Biochemist: The target is a TrmH family RNA methyltransferase, group 3, from Spirochaeta thermophila: MRSVYITGKRAVETYLVDPGVKERVVCLYVTDPHHHRHFLSLAREAGIRSEVCSAQELSRYVGTHRGFALEVLRTFKEATLEDLCGQAQENALLVALDHLQDPHNVGAILRSADQFGALGVIIPERRAVKDAASISKSSSGADAFVPVVVETNLRRALLHVKKAGFWVYGADMEGQPVHEVDLSGRVCLVLGAEGKGLSRLLREEVDLLVAVPAHGHVDSFNVSVAAGILMYEVRRQQGWF

The starting design is a 65-residue minibinder: MTEEQFERFVRRQAAFLRRLKASGEDPERVKEYARLYLRAIRKRQEYFGFTVAPELIRAFEELLR

Predicted starting complex, target first:
Amino acid sequence: MRSVYITGKRAVETYLVDPGVKERVVCLYVTDPHHHRHFLSLAREAGIRSEVCSAQELSRYVGTHRGFALEVLRTFKEATLEDLCGQAQENALLVALDHLQDPHNVGAILRSADQFGALGVIIPERRAVKDAASISKSSSGADAFVPVVVETNLRRALLHVKKAGFWVYGADMEGQPVHEVDLSGRVCLVLGAEGKGLSRLLREEVDLLVAVPAHGHVDSFNVSVAAGILMYEVRRQQGWF
Amino acid sequence: MTEEQFERFVRRQAAFLRRLKASGEDPERVKEYARLYLRAIRKRQEYFGFTVAPELIRAFEELLR
Repeated sequence: MRSVYITGKRAVETYLVDPGVKERVVCLYVTDPHHHRHFLSLAREAGIRSEVCSAQELSRYVGTHRGFALEVLRTFKEATLEDLCGQAQENALLVALDHLQDPHNVGAILRSADQFGALGVIIPERRAVKDAASISKSSSGADAFVPVVVETNLRRALLHVKKAGFWVYGADMEGQPVHEVDLSGRVCLVLGAEGKGLSRLLREEVDLLVAVPAHGHVDSFNVSVAAGILMYEVRRQQGWF
Repeated sequence: MTEEQFERFVRRQAAFLRRLKASGEDPERVKEYARLYLRAIRKRQEYFGFTVAPELIRAFEELLR
């Protein structure tokens, strides 16, 4: 597999600290060992190789940087739906992403999924491969802890979670107010593309459409903000806090 | 999820759509949601063997005319 270069400080720290992800780390690069001695210390403690290189050399590999980068084989803690569904308790949360276009929104959603203890996040294969570095940076490394299910066919994935007893709720601005919906039990939230919403095929697979009520002057909430609010409401009803 | 939880879910959705219709929402939008939810209900019944009282199904069908 291709290496991915991570340039976000918090993402790098996350990868260097967690022993479960260090097997995916190839090398830490720094341009100034004194300025970045905290990264070097973390890498040494984790048994991760490090190298000193010039800023010009690093720029050739990663473009824009702050004098450091972490080379990893993969950014996600990959999982299968079978494994995650087998771990599901009476109350559970899964999130599925219907081809979100902006990797910053994907990263923010992963960050929220980590905070709310989601079993995992289902991401389309093309997005997961193409935007891995951007997703990792914007999630502050949460992609290392939140299990990610990479799927080529989201419709088939939703059928799988239904078989495992999950109720599937699609986020849609025309949906039922989320606070009026029974969100107990095993819940899978499906988030649609920015501006366009859920694809027609996925709209046909969800059990219910839900929305965060919007009363403002702009069209809708940002998808990552809506996702955070929706996940909060699920966990509030499940008594997870 | 139990069949009891599923039936409660279905009943709440029928009630929601009736309130939405009564509030003056575009009738075609109400019908669109009714079609979606009825399709989802029937998929669950077929696939998992869930059952729903016939009056609840008729509630959705009445919204479709």

Where do they meet?

Structural biologist: On a target surface where exposed hydrophobic strand residues, Trp167 and Leu208, lie among charged ones such as Lys162, Asp182 and Asp207. The binder's first helix puts Phe6 against Trp167 and Phe9 against Leu208, while Arg8 and Arg12 form salt bridges with Asp182. Its second helix runs past Leu208 and Asp207 toward Lys162 and Lys163. Every structure and binding outcome here is a prediction, with no affinity measurement behind it.

Biochemist: What does R8G, in the binder's first helix, do?

Structural biologist: It is predicted to be neutral. The salt bridge to target Asp182 goes, and glycine makes no lasting contact in its place, so that ion pair seems to contribute little. The starting design stays.

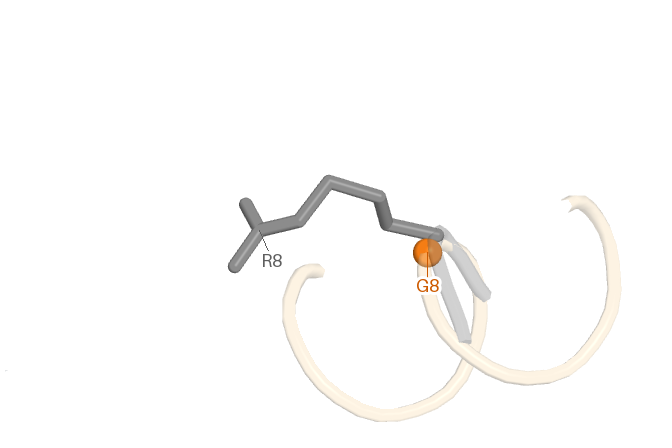
R8G, with no target residue near enough to draw; close-ups show the old side chain in gray, the new in orange and target residues in blue. Dashes in these pictures mark polar contacts in a single prediction; only those that persist from model to model count as bonds in the text.

Biochemist: And R19D, further along that helix?

Structural biologist: Predicted affinity is lower, so it is dropped. Arg19 only grazes target Glu180, and with aspartate the binder has no reliable placement. Setting a negative charge near that glutamate may be the trouble.

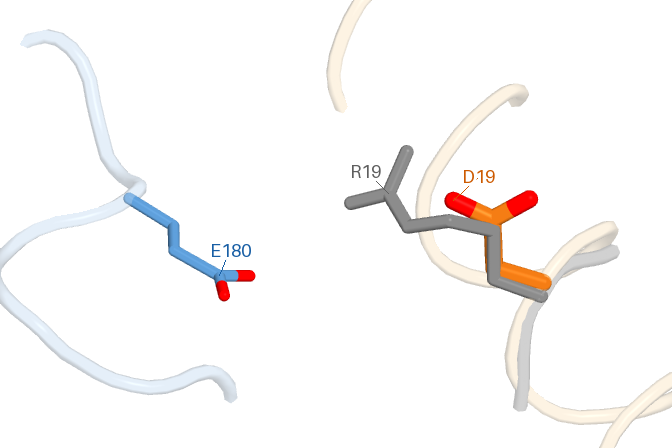
R19D beside target Glu180.

Biochemist: What about R8E?

Structural biologist: The predicted effect is strongly positive, making this the best design so far. Like glycine, glutamate gives up the bridge to target Asp182 and finds no stable partner, so its contacts don't explain the gain. Removing arginine cannot be the whole reason, since glycine does that too. The negative charge may act indirectly on how the helix sits.

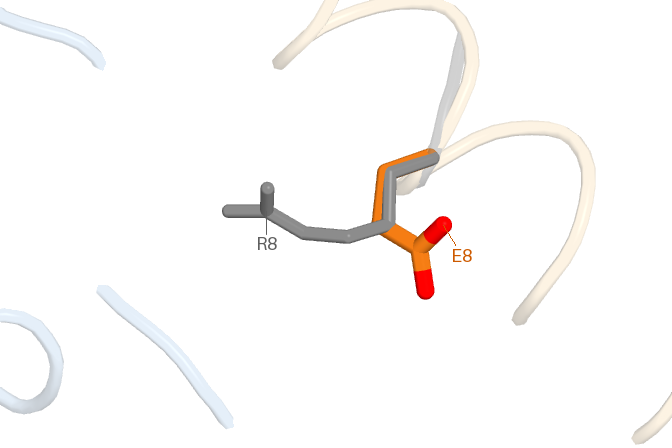
R8E, with no target residue close enough to be shown.

Biochemist: With Glu8 in place, how does Y37R in the second helix fare?

Structural biologist: The modelled interface improves, and Arg37 is carried forward. Tyrosine rests against target Leu208, whereas arginine lies against Tyr169 and hydrogen-bonds to both that residue and the backbone of Asp182. Binder Tyr33 also shifts, leaving Glu180 to pack on Val181 and Leu208 and bond to the Asp182 backbone. The long side chain probably helps by reaching Tyr169 and tying this strand and loop to the binder.

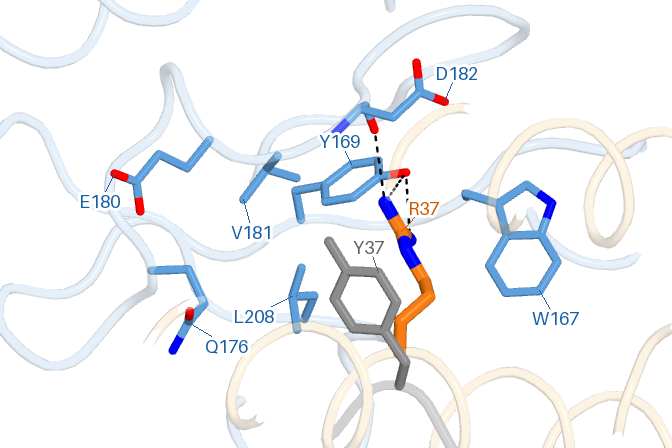
Y37R among target Trp167, Tyr169, Val181, Asp182 and Leu208.

Biochemist: What happens with Q13N in the first helix?

Structural biologist: Predicted affinity is about the same, and Gln13 stays. In the best design so far, glutamine hydrogen-bonds to target Asp182 and packs against it. Asparagine does both despite being a carbon shorter, so either amide seems to serve.

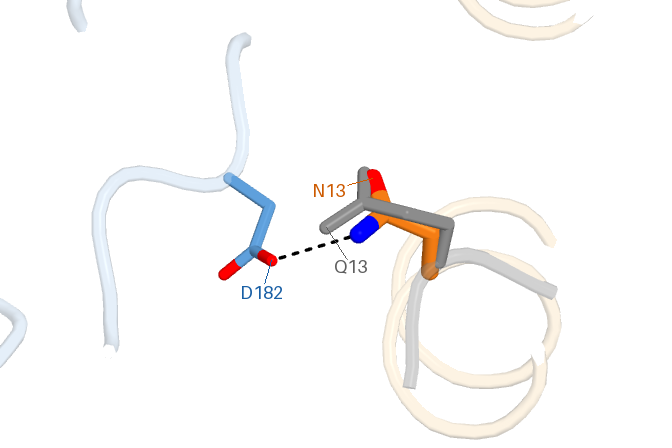
Q13N next to target Asp182.

Biochemist: And F9L/L20Y together?

Structural biologist: That candidate is predicted to bind far worse and is discarded. Beforehand, binder Phe9 lies on target Trp167 and Leu20 on Glu180; afterwards, the complex cannot be modelled with confidence. Leucine may cover the tryptophan poorly, or tyrosine may crowd the loop, but neither substitution is seen alone.

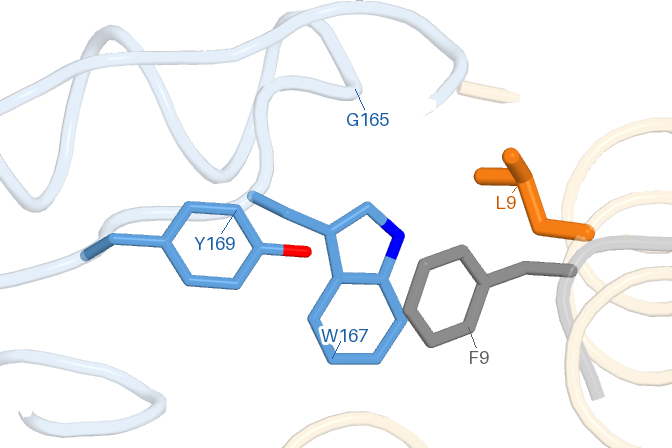
F9L with target Gly165, Trp167 and Tyr169.

Biochemist: How about Y47E, toward the end of the second helix?

Structural biologist: It is predicted to be neutral and is not adopted here. Tyrosine's packing against target Lys163 is lost, and the glutamate sits near the similarly charged Glu205. Binder Arg44 also comes close to Lys162. None of this looks favorable, yet it is tolerated, which suggests the ring is dispensable.

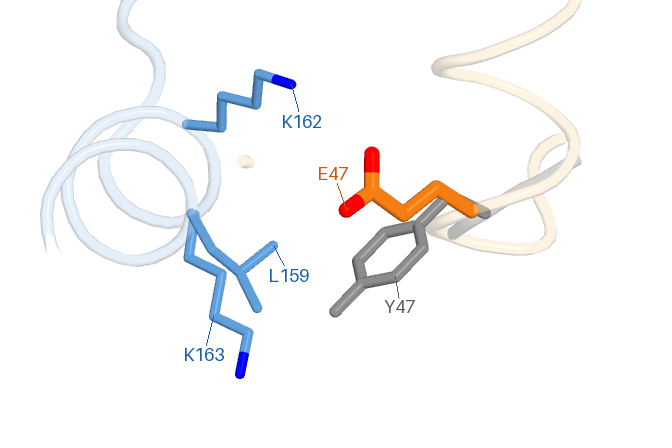
Y47E near target Leu159, Lys162 and Lys163.

Biochemist: What comes of Y33W/R44D, both in the second helix?

Structural biologist: The modelled interface deteriorates sharply, so both are rejected. Binder Tyr33 normally contacts target Val181, Leu208 and the Asp182 backbone. Arg44 packs on Lys162 and Trp167, hydrogen-bonds to the Phe166 backbone and pairs with Asp207. The candidate has no dependable binding mode. Tryptophan lacks tyrosine's hydroxyl, and aspartate could repel Asp207, so either or both may be responsible.

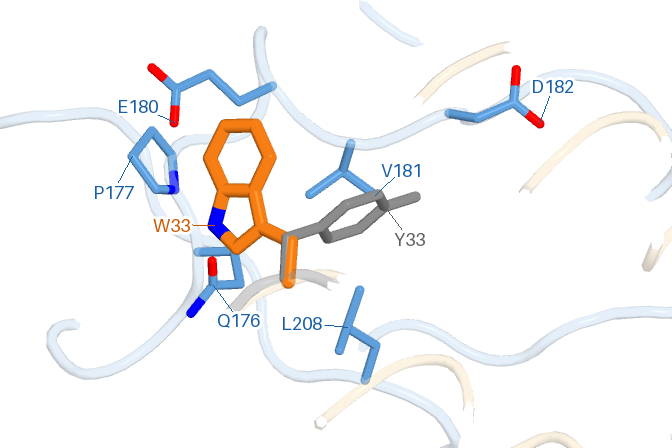
Y33W with target Gln176, Pro177, Glu180, Val181, Asp182 and Leu208.

Biochemist: And E25I/Y47E, which includes a position in the loop between those helices?

Structural biologist: This pair is predicted to be beneficial and becomes the best design so far. Binder Glu25 sits close to target Glu180, acid against acid, whereas isoleucine packs against that side chain. Glu47 again trades Lys163 for a place near Glu205, Arg44 approaches Lys162, and Phe48 gains packing on that lysine. Since Y47E alone is neutral in the same background, the gain most likely comes from Ile25 replacing repulsion with nonpolar contact.

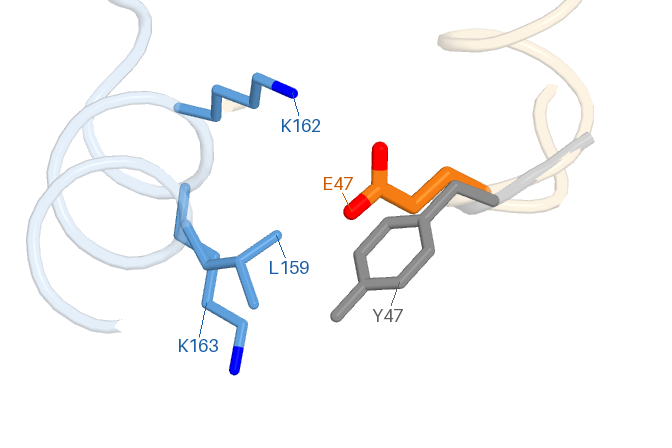
Y47E in the paired candidate, with target Leu159, Lys162 and Lys163.

Biochemist: What does K43R do in the second helix?

Structural biologist: Predicted affinity hardly moves, so Lys43 remains. Both side chains hydrogen-bond to the backbone of target Glu204, and arginine also comes near the positive Lys162. Either long, basic donor apparently does the job.

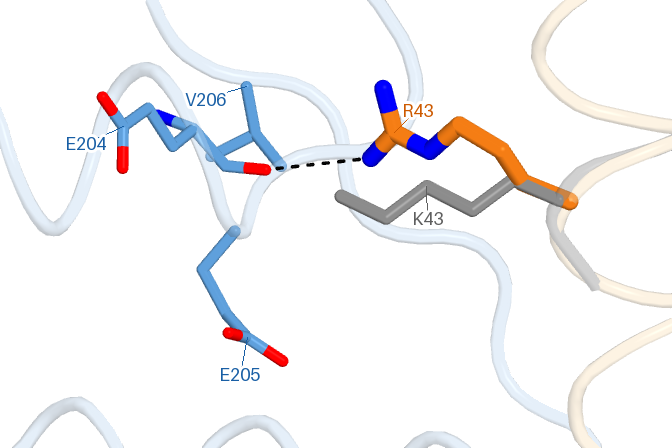
K43R beside target Glu204, Glu205 and Val206.

Biochemist: And Q5A, near the binder's N-terminus?

Structural biologist: The predicted effect is neutral, and it is not kept. Gln5 merely brushes target Arg186, and alanine has no persistent contact. Binder Tyr33 picks up packing on Pro177 without evident benefit. Position 5 looks peripheral.

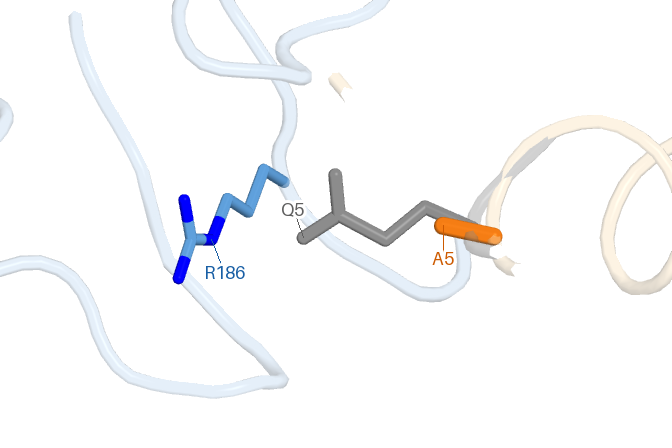
Q5A near target Arg186.

Biochemist: What about R44S?

Structural biologist: It is predicted to be severely deleterious, so Arg44 stays. With serine, no convincing complex emerges. It is too short to reproduce arginine's packing on target Lys162 and Trp167 or its reach to the Phe166 backbone, and has no charge for Asp207. Those contacts appear to far outweigh any repulsion from Lys162. Losing arginine could also suffice to explain Y33W/R44D, which leaves the effect of Trp33 unknown.

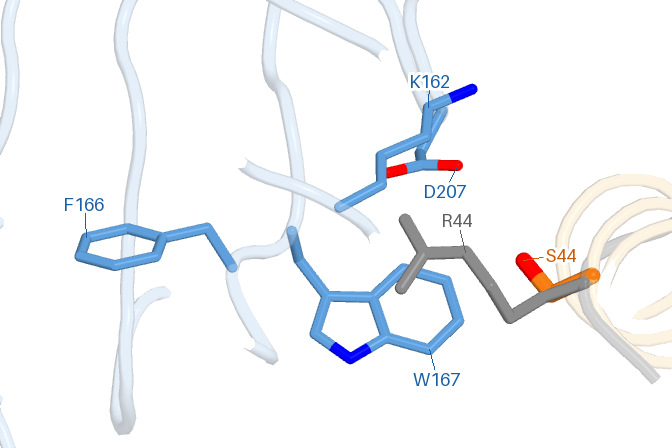
R44S among target Lys162, Phe166, Trp167 and Asp207.

Biochemist: How does R37W compare?

Structural biologist: It is predicted to bind about equally well, and Arg37 is retained. Tryptophan gives up the hydrogen bonds to target Tyr169 and Asp182 but packs across Trp167, Tyr169 and Leu208. Elsewhere, binder Arg29 gains a hydrogen bond to Gln176 and Leu20 leaves Glu180. Broad aromatic packing seems able to replace the polar bonds, and both residues reach Tyr169, which the original tyrosine does not.

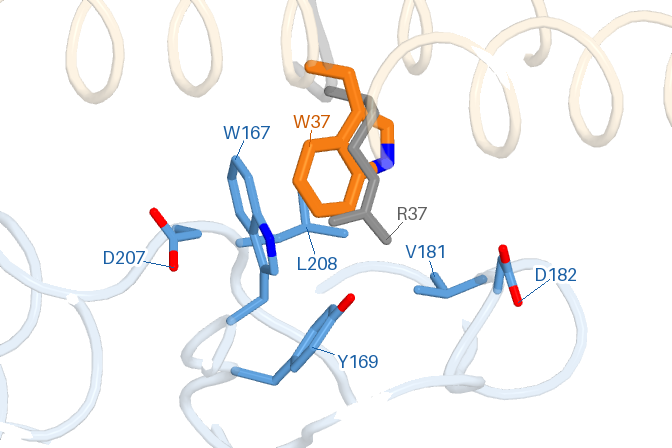
R37W with target Trp167, Tyr169, Val181, Asp182, Asp207 and Leu208.

Biochemist: And F6L/R37Y?

Structural biologist: The predicted effect is negative, so neither is kept. Leu6 still packs on target Trp167, as phenylalanine does. Tyr37 returns to Leu208 and loses arginine's contacts with Tyr169 and Asp182. Binder Arg29 and Glu32 gain hydrogen bonds to Gln176, while Lys43 nears the like-charged Lys162. Reversing the helpful Y37R is a plausible cause, though Leu6 may share in the loss.

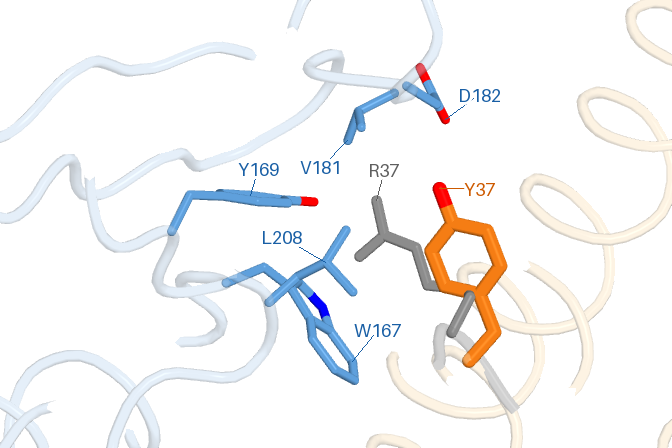
R37Y with target Trp167, Tyr169, Val181, Asp182 and Leu208.

Biochemist: What is the effect of E32H in the second helix?

Structural biologist: The modelled interface is no better or worse, and Glu32 stays. Glutamate only skims target Gln176, and histidine settles on no partner, so little seems to depend on this edge position.

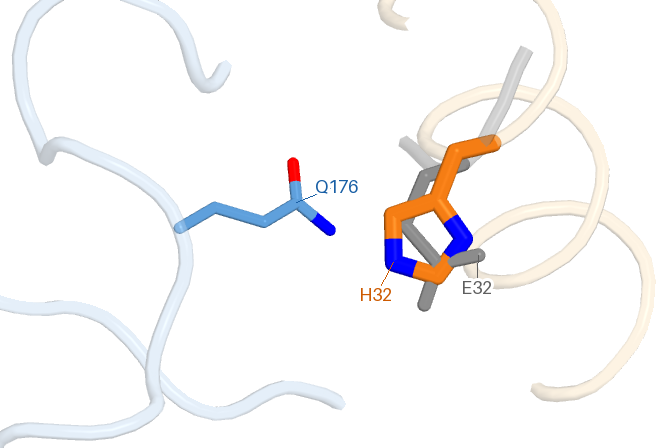
E32H near target Gln176.

Biochemist: And I41A/F48W, in the same helix?

Structural biologist: Predicted affinity is lower, and the pair is set aside. Position 41 has only glancing contact with target Trp167 either way, and Trp48 lies on Lys162 and Lys163 just as phenylalanine does. The contacts don't account for the drop. Alanine might weaken the binder's own packing, or tryptophan might fit less well; the two cannot be separated.

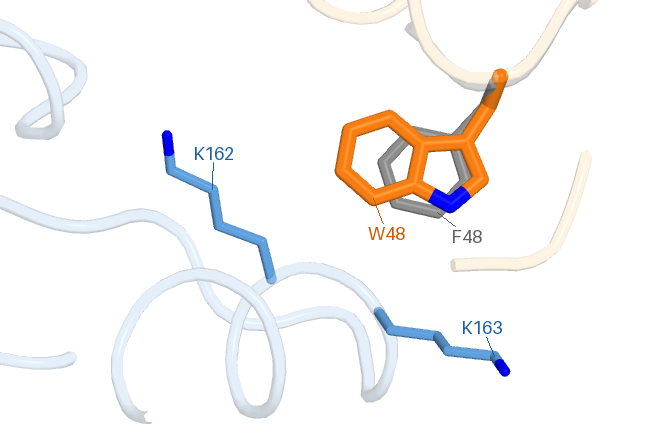
F48W against target Lys162 and Lys163.

Biochemist: Which design is best overall?

Structural biologist: The one carrying R8E/E25I/Y37R/Y47E, which has a confidently modelled interface and is predicted to bind far better than the start. Its sequence is: MTEEQFEEFVRRQAAFLRRLKASGIDPERVKEYARLRLRAIRKRQEEFGFTVAPELIRAFEELLR

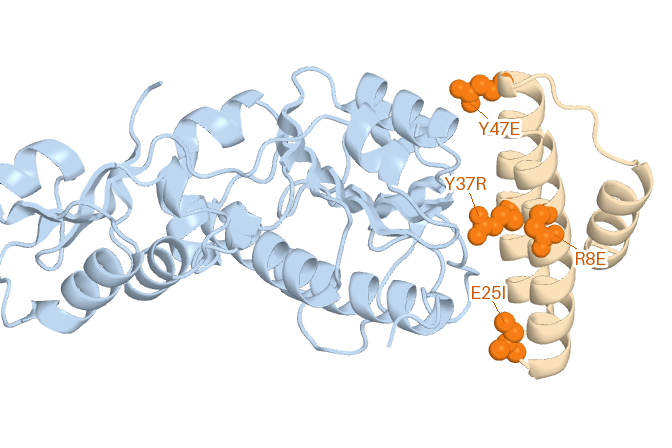
The final complex, with the target in pale blue, the binder in pale orange and side chains that differ from the start as orange spheres.

Biochemist: So what does this target want from a binder?

Structural biologist: The predictions favor arginine at binder position 44, spanning target Trp167, the Phe166 backbone and Asp207. At 37 they favor a large side chain that reaches Tyr169, either arginine with its hydrogen bonds or tryptophan with its broad face. Position 13 takes an amide for Asp182, and 43 a basic donor for the Glu204 backbone. Near Glu180, nonpolar Ile25 is preferred to an acid. Glutamate is strongly favored at 8, for reasons the contacts don't reveal.

Aromatic residues supply much of the remaining packing: binder Phe6 and Phe9 on Trp167, Phe16 along Glu180 to Asp182, Tyr33 on Val181 and Leu208, and Phe48 on Lys162 and Lys163. Keeping them is prudent, although none is substituted alone. Positions 5, 32 and 47 look tolerant. The predictions argue against acidic side chains facing Glu180, as at 19 and 25, against returning to tyrosine at 37, and especially against replacing Arg44 with a short side chain.